# Substitutions at the interface of a minibinder and a tick MD-2-related protein

Target sequence: MFPQFYTGGDFKEVRVNPCTQLPCNFERGKSVGIEVDFTPEANFDRLQATFKGELTPGTWLPLPGFKKNACAKSGLECPLEAGKQYTFSKQISVLPSFPTLEIKAEVRLKAGNGTTIFCFYVPVKIV

Starting binder sequence: MPDRVRAFLLMLFDEVRYIGSVELNDDGVIVYIFLARRGDRRYWVFVYFTPDGELRIRFERIPQ

Predicted structure:
Amino acid sequence: MFPQFYTGGDFKEVRVNPCTQLPCNFERGKSVGIEVDFTPEANFDRLQATFKGELTPGTWLPLPGFKKNACAKSGLECPLEAGKQYTFSKQISVLPSFPTLEIKAEVRLKAGNGTTIFCFYVPVKIV
Amino acid sequence: MPDRVRAFLLMLFDEVRYIGSVELNDDGVIVYIFLARRGDRRYWVFVYFTPDGELRIRFERIPQ
């Protein structure tokens, strides 16, 4: 079964701060801001966001403490209206205990009906 | 740099072609420019790092 590839929305802009190179250096003990400007393709409600890191191919681990409810504290107002532009905004804490790794980070926004609104990947080096 | 950015964009798009780069203003901000496709949608994609250390990726959908 193939995953849904971004059928629920369209990107306008992605911002990652701080990030001065690719892969982005995520510094232990600091926070990283991620913002996504997007336009949903339909009306959506019951939004959930996930933030995961791929440690080895096929092995994804969620960020501890990341809150899934994207209808709160994410810059979004639920329900989303089709065709309107929204900004998803989250701060990611890079724990001091994280190992030095180069990983692929995934940020995904899903609607309550299971549609992926957007899925964004960031190549990251934990430093 | 363009090779790493293109590889990254291929995680989001089905096809990505590097077009070139331009320097914005006198501040030395370099914008990397790509053409990309996801399904039947095509985009200009602009990738750059701001002077205050932020990665920005802007997507401009190309009308059919």

The target is an MD-2-related lipid-recognition domain-containing protein from Rhipicephalinae ticks, possibly a single domain of it. The site comprises its D10 to N17 strand, the following loop through P23, a strand surface around K104 and C119 to P123, and N-terminal residues near F5. In the 64-residue starting binder, strand 4 pairs with the target backbone at K12, V14, V16 and C19, while helix 1 lies across target L22, F120, Y121 and P123.

All structures and outcomes here are computed predictions, with no measured affinities behind them. Each candidate is made from, and compared with, the best design so far, called the template.

## The paired strand and the helix beside it

The first candidate carries I57V in strand 4, where binder I57 pairs with the backbone of target V14 and rests against that residue. The predicted effect is positive, and V57 enters the template. Valine keeps the backbone hydrogen bonding but gives up the packing on V14. Elsewhere, binder F8, L12 and F49 gain contact with target V122, Y121 and L22, respectively, while some packing on target D10 and K12 is lost. The smaller side chain may let the helix settle closer.

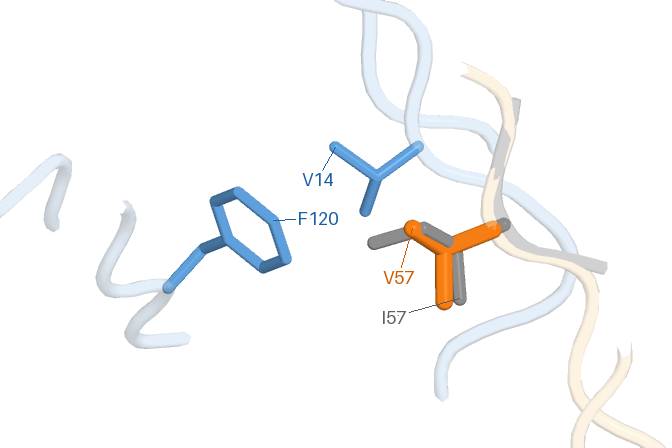
I57V beside target V14 and F120, with the old side chain in gray, the new one in orange and target residues in blue. Throughout, dashed lines are the polar contacts of just the one model drawn; some don't hold up in repeat predictions, and the text doesn't count them.

R56Y and R61D replace two arginines of strand 4. Binder R56 forms a salt bridge with target E13 and lies against target R15, while binder R61 pairs with target D10. Together they have a strongly negative predicted effect. Y56 still touches E13 and R15 but offers no charge, and D61 has no lasting contact. Binder E54 also loses its hydrogen bond to target N17 and approaches the like-charged target E35. Losing both salt bridges is a plausible cause, although the substitutions cannot be separated.

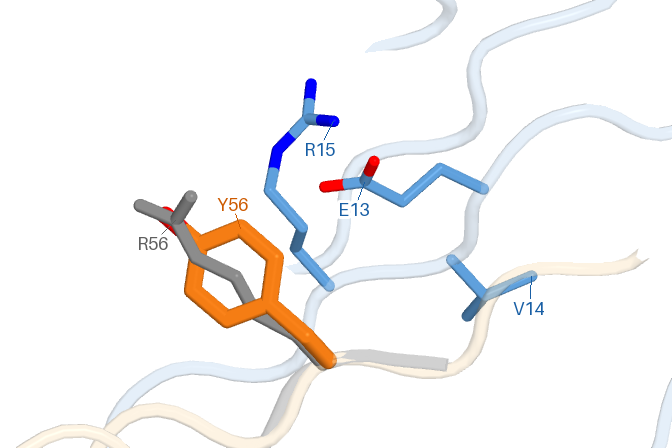
R56Y with target E13, V14 and R15.

The next candidate combines L10E, L12F and R41Y. Binder L10 makes no stable contact, L12 sits on target F120 and Y121, and R41 touches target Y6 and pairs with target E41. The predicted effect is negative by a wide margin. F12 keeps the leucine's partners and adds target F5, but neither E10 nor Y41 engages the target. Binder F8 comes away from target F120 and V122, and binder R56 loses its salt bridge. One possibility is that the larger ring at position 12 displaces the helix.

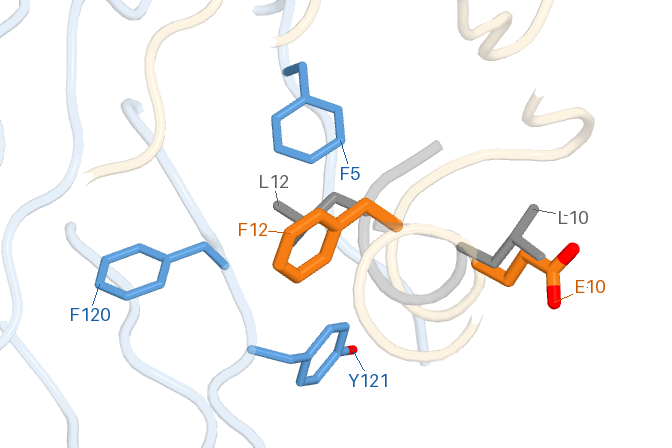
L12F and L10E with target F5, F120 and Y121.

F8Q, D14L and R56V are introduced together. Binder F8 lies among target L22, F120, V122 and P123, D14 has no regular partner, and R56 engages target E13 and R15. Here the predicted effect is negative, and the template stands. Q8 retains only P123, L14 remains out of contact, and V56 touches both of the arginine's partners without a salt bridge. The hydrogen bond from binder E54 to target N17 again disappears. A polar amide on a hydrophobic patch and a missing charge pair could each contribute.

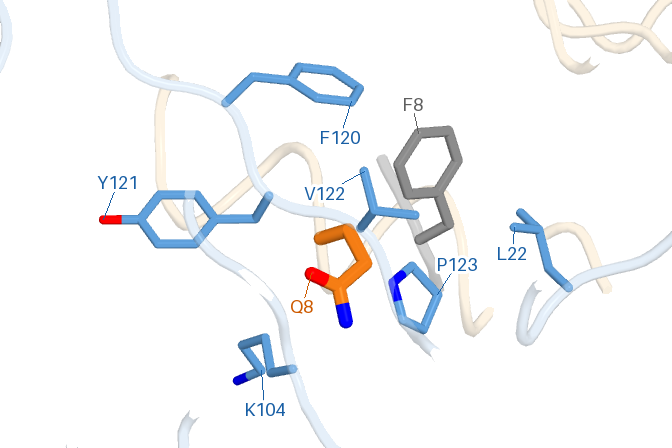
F8Q with target L22, K104 and F120 to P123.

F59K alters a binder residue that rests on target F11 and V14 and pairs with the backbone of target K12. This substitution has a positive predicted effect and is carried forward. K59 preserves the backbone pairing and the F11 contact, adding a salt bridge to target D10 and a hydrogen bond to the F11 backbone. Nearby, binder E60 now pairs with target K12, although binder R41 parts from target E41. Lysine probably suits this position because its hydrocarbon stem can pack while its charged tip reaches polar partners.

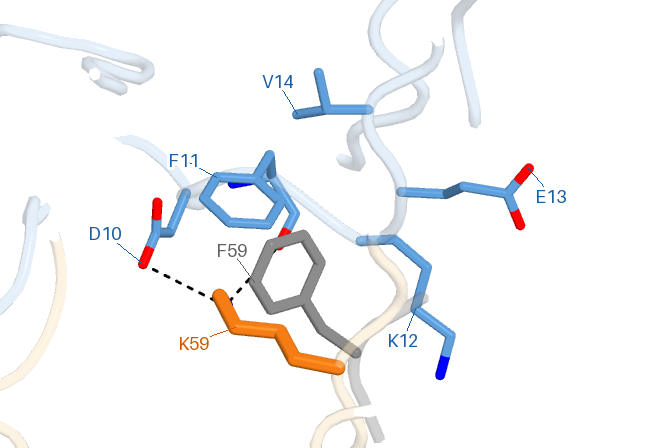
F59K with target D10 to V14.

Another candidate carries F8M, R38L and E60D. Binder F8 touches target L22, V122 and P123; R38 contacts target Q4 and Y6 and pairs with target D10; E60 pairs with target K12. The predicted effect is positive, so all three join the template. M8 and D60 keep their predecessors' partners, while L38 trades polar interactions for packing on target F5 and Y6. Binder R4 and V5 gain packing on target L22, and binder L12 shifts from target F120 to F11. A flexible methionine may seat the helix better, and leucine may suit the aromatic N-terminal patch, but neither is tested alone.

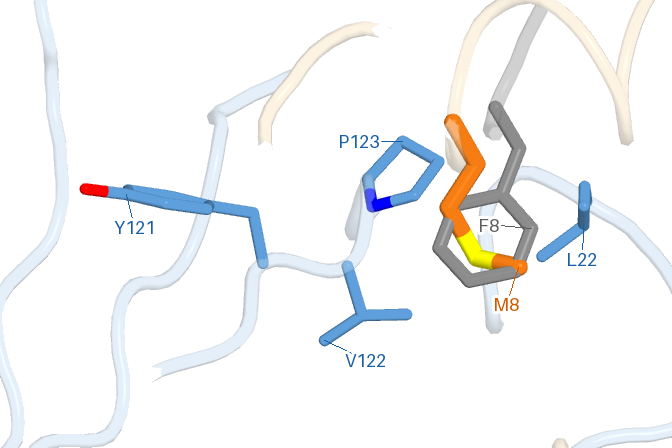
F8M with target L22, Y121, V122 and P123.

L12R, F49I and D60S change separate parts of the interface. Binder L12 touches target F11 and Y121, F49 covers the target loop from C19 to L22, and D60 pairs with target K12. The predicted effect is strongly negative. The binder can no longer be placed reliably on the target, so no new contacts can be described. A long, charged side chain among aromatic residues and reduced coverage of the loop are possible causes, inferred from chemistry alone.

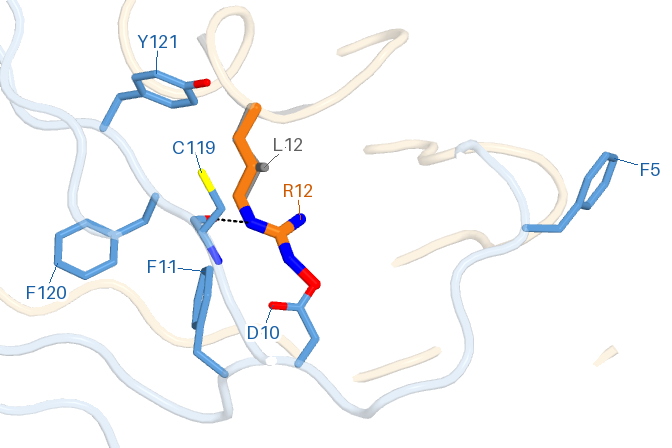
L12R with target F5, D10, F11 and C119 to Y121.

R56K exchanges one basic side chain for another where the binder pairs with target E13 and leans on target R15. Its predicted effect is negative, and arginine stays. K56 touches R15 but does not form the salt bridge, and binder E54 loses its hydrogen bond to target N17. Tyrosine and valine at this position were accompanied by the same losses. This single substitution suggests that arginine's reach and broad guanidinium group matter beyond its charge.

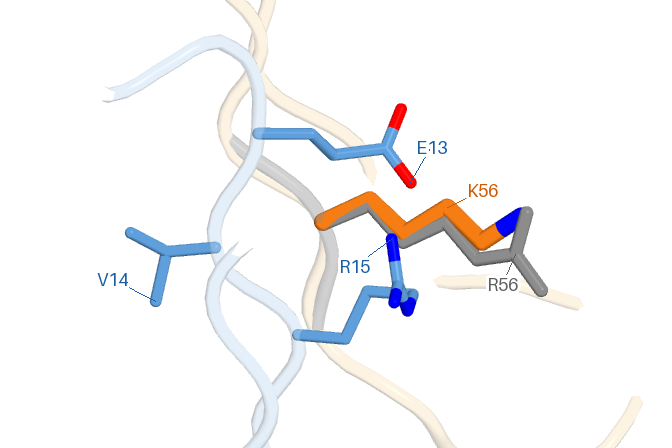
R56K with target E13, V14 and R15.

## Around the target's C19 to P23 loop

D40M is combined with L55Y. Binder D40 lies in a loop without a stable target partner, whereas L55 packs against target V16 and C19 and hydrogen-bonds to both backbones. For this pair the predicted effect is negative. M40 remains unengaged. Y55 reaches further, to target L22 and V122, but loses the backbone bond to C19, and binder V5 and M8 come off L22. The tyrosine ring appears to compete with the helix for space.

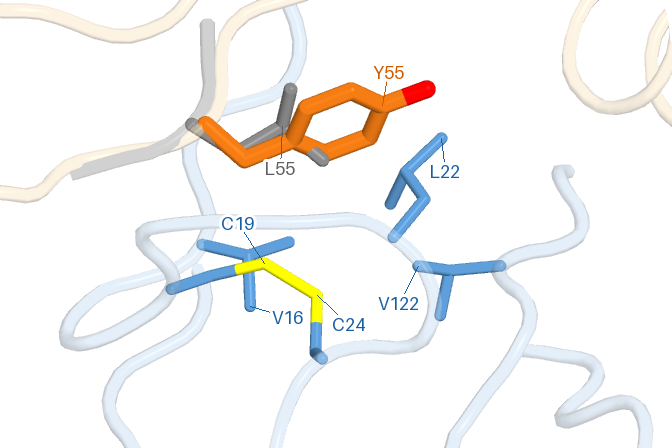
L55Y with target V16, C19, L22, C24 and V122.

P2R changes a residue near the binder's N terminus that has no persistent target contact. The predicted effect is neutral, and the template is unchanged. R2 finds no partner either, which probably explains the indifference.

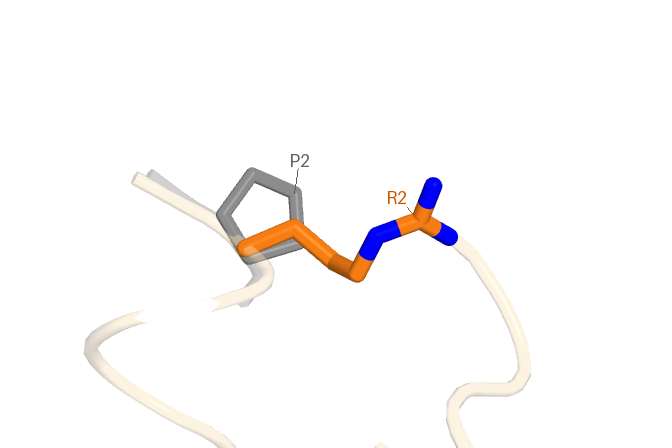
P2R, with no target residue near enough to be drawn.

R4L replaces a helix 1 arginine that touches target L22 and hydrogen-bonds to its backbone. The substitution has a negligible predicted effect and is not kept. L4 only grazes L22, suggesting that the arginine's interactions at this edge contribute little.

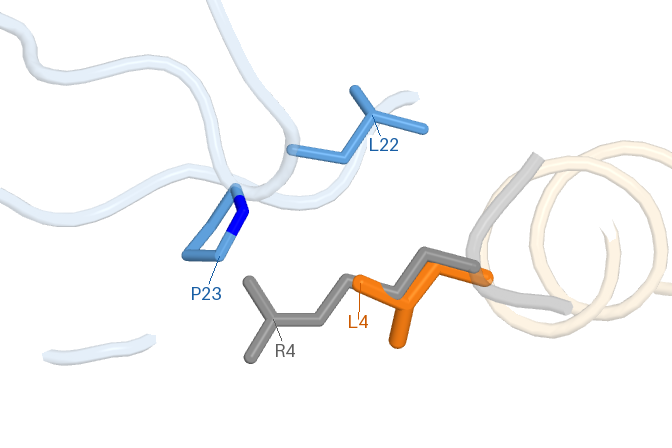
R4L with target L22 and P23.

L38I and G53H are tested together. Binder L38 rests on target F5 and Y6, and G53 pairs with the backbone of target C19. On balance the predicted effect is neutral, and neither is adopted. I38 merely brushes target P3 and F5, while H53 keeps the backbone bond and adds contact with target T20. A small loss and a small gain may cancel, or both may be unimportant.

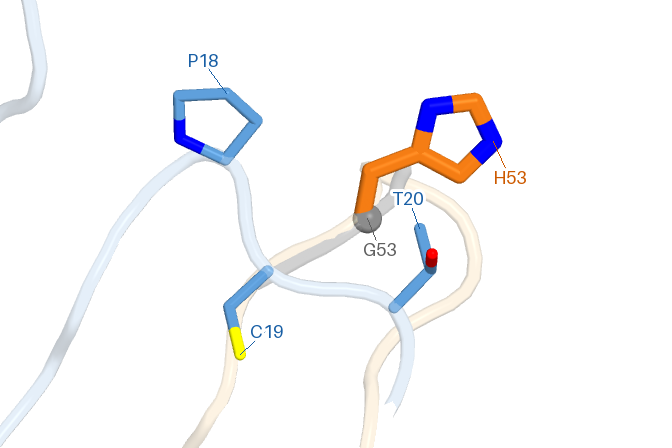
G53H with target P18, C19 and T20.

## The aromatic surface and the N-terminal edge

M11R, L12Q and Y48L form the next candidate. Binder M11 lies on target K104, Y121 and P123, L12 touches target F11 and Y121, and Y48 has no steady partner. Their predicted effect is negative. R11 forms a salt bridge with the target's E54 but leaves P123 and sits near the positive charge of K104. Q12 contacts target F11 and F120, L48 stays unengaged, and binder R56 loses its salt bridge. Repulsion from K104 may offset the new charge pair, though the other substitutions could share the blame.

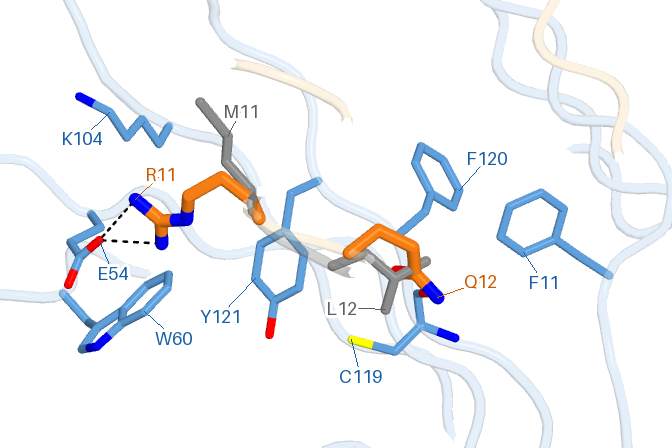
M11R and L12Q with target residues including F11, E54, K104, F120 and Y121.

M8F restores the original phenylalanine and is paired with L38E. In the template, M8 touches target L22, V122 and P123, and L38 touches target F5 and Y6. The predicted effect is negative. F8 keeps the methionine's partners and adds target F120, but E38 hardly reaches Y6. Binder V5 leaves target L22, and binder L12 and K59 each lose an interaction with target F11. A carboxylate is probably a poor match for the aromatic patch, and the rigid ring may also shift the helix.

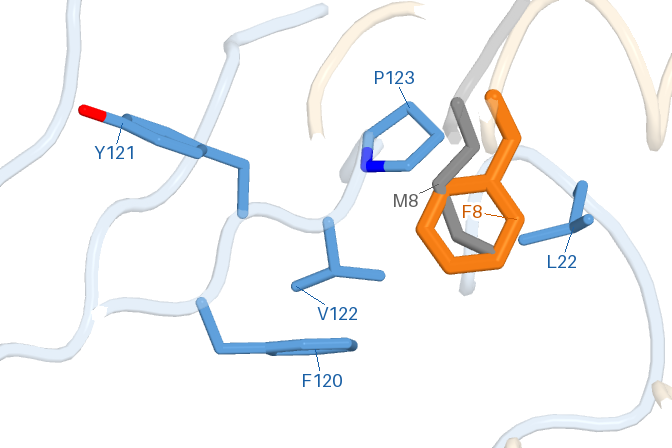
M8F with target L22 and F120 to P123.

L12N is introduced with G20K. Binder L12 lies against target F11 and Y121, while G20, in strand 1, has no lasting contact. A positive predicted effect brings both into the template. N12 packs against target F120 and Y121 and hydrogen-bonds to the Y121 backbone, whereas K20 remains unengaged. Asparagine is close to leucine in size and may place its amide at a distance that the longer glutamine, arginine and phenylalanine do not reproduce with their own end groups. That explanation is tentative, because every variant at position 12 comes with other substitutions.

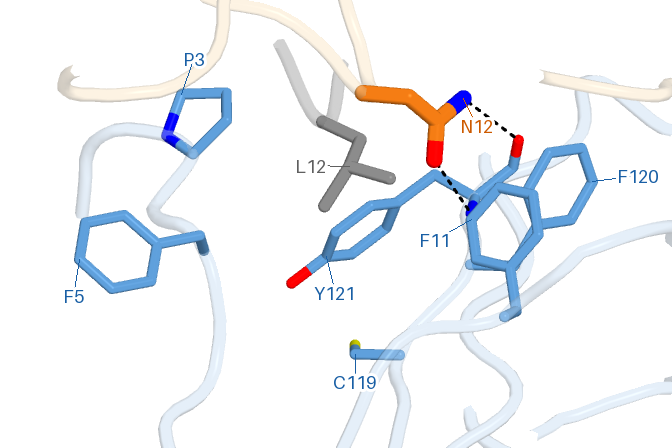
L12N with target P3, F5, F11 and C119 to Y121.

D40S and Y43L alter a binder loop residue without a stable partner and a strand 3 tyrosine that hydrogen-bonds to target D10. The predicted effect is negative, so the template is retained. Neither S40 nor L43 holds a contact, although binder R58 gains a salt bridge with target E13. Loss of the tyrosine hydroxyl is the likelier cause, but an effect of the loop substitution is not excluded.

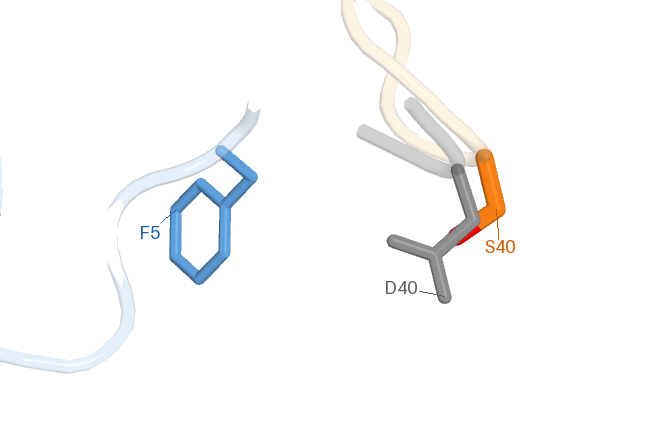
D40S with target F5.

## The interface as a whole

The best design carries F8M, L12N, G20K, R38L, I57V, F59K and E60D. Their combined predicted effect relative to the start is strongly positive, and the interface is modelled with confidence.

Final binder sequence: MPDRVRAMLLMNFDEVRYIKSVELNDDGVIVYIFLARLGDRRYWVFVYFTPDGELRVRKDRIPQ

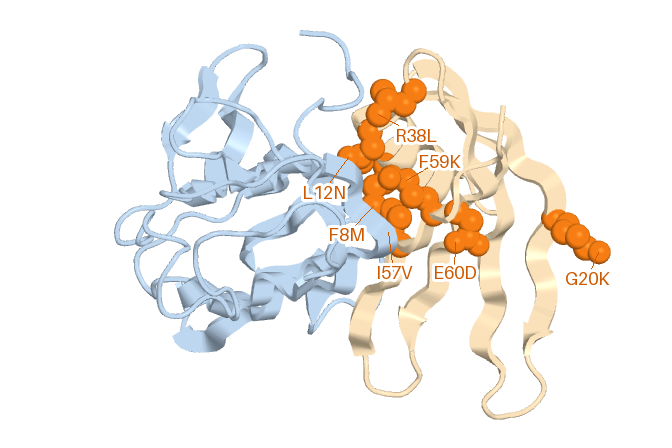
The final complex, with the target in pale blue, the binder in pale orange and side chains that differ from the start as orange spheres.

The predictions favor a binder strand that pairs with the target backbone from K12 to C19 through binder positions 53, 55, 57 and 59. Along it they prefer leucine at 55, a compact valine at 57, lysine at 59 facing target D10, and an acidic residue at 60 facing target K12. Arginine is preferred at 56, beside target E13 and R15, although its salt bridge is not evident in the final model. Binder Y43 and R41 also engage target D10, and binder F49 covers the target's C19 to L22 loop.

On the helix, the predictions favor flexible nonpolar side chains at positions 8 and 11, over target L22 and Y121 to P123, and a short amide at 12 that reaches the target Y121 backbone. An aliphatic residue at binder position 38 suits the region around target F5, while binder positions 2, 4 and 53 tolerate the substitutions tried.

The features to avoid, inferred mostly from combined substitutions, are bulky side chains at binder positions 12 and 55, a polar residue at 8, positive charge at 11 or 12, negative charge at 38, and replacement of binder R56 or Y43. Added packing does not appear to help predicted binding when it disturbs the strand pairing or the seating of the helix.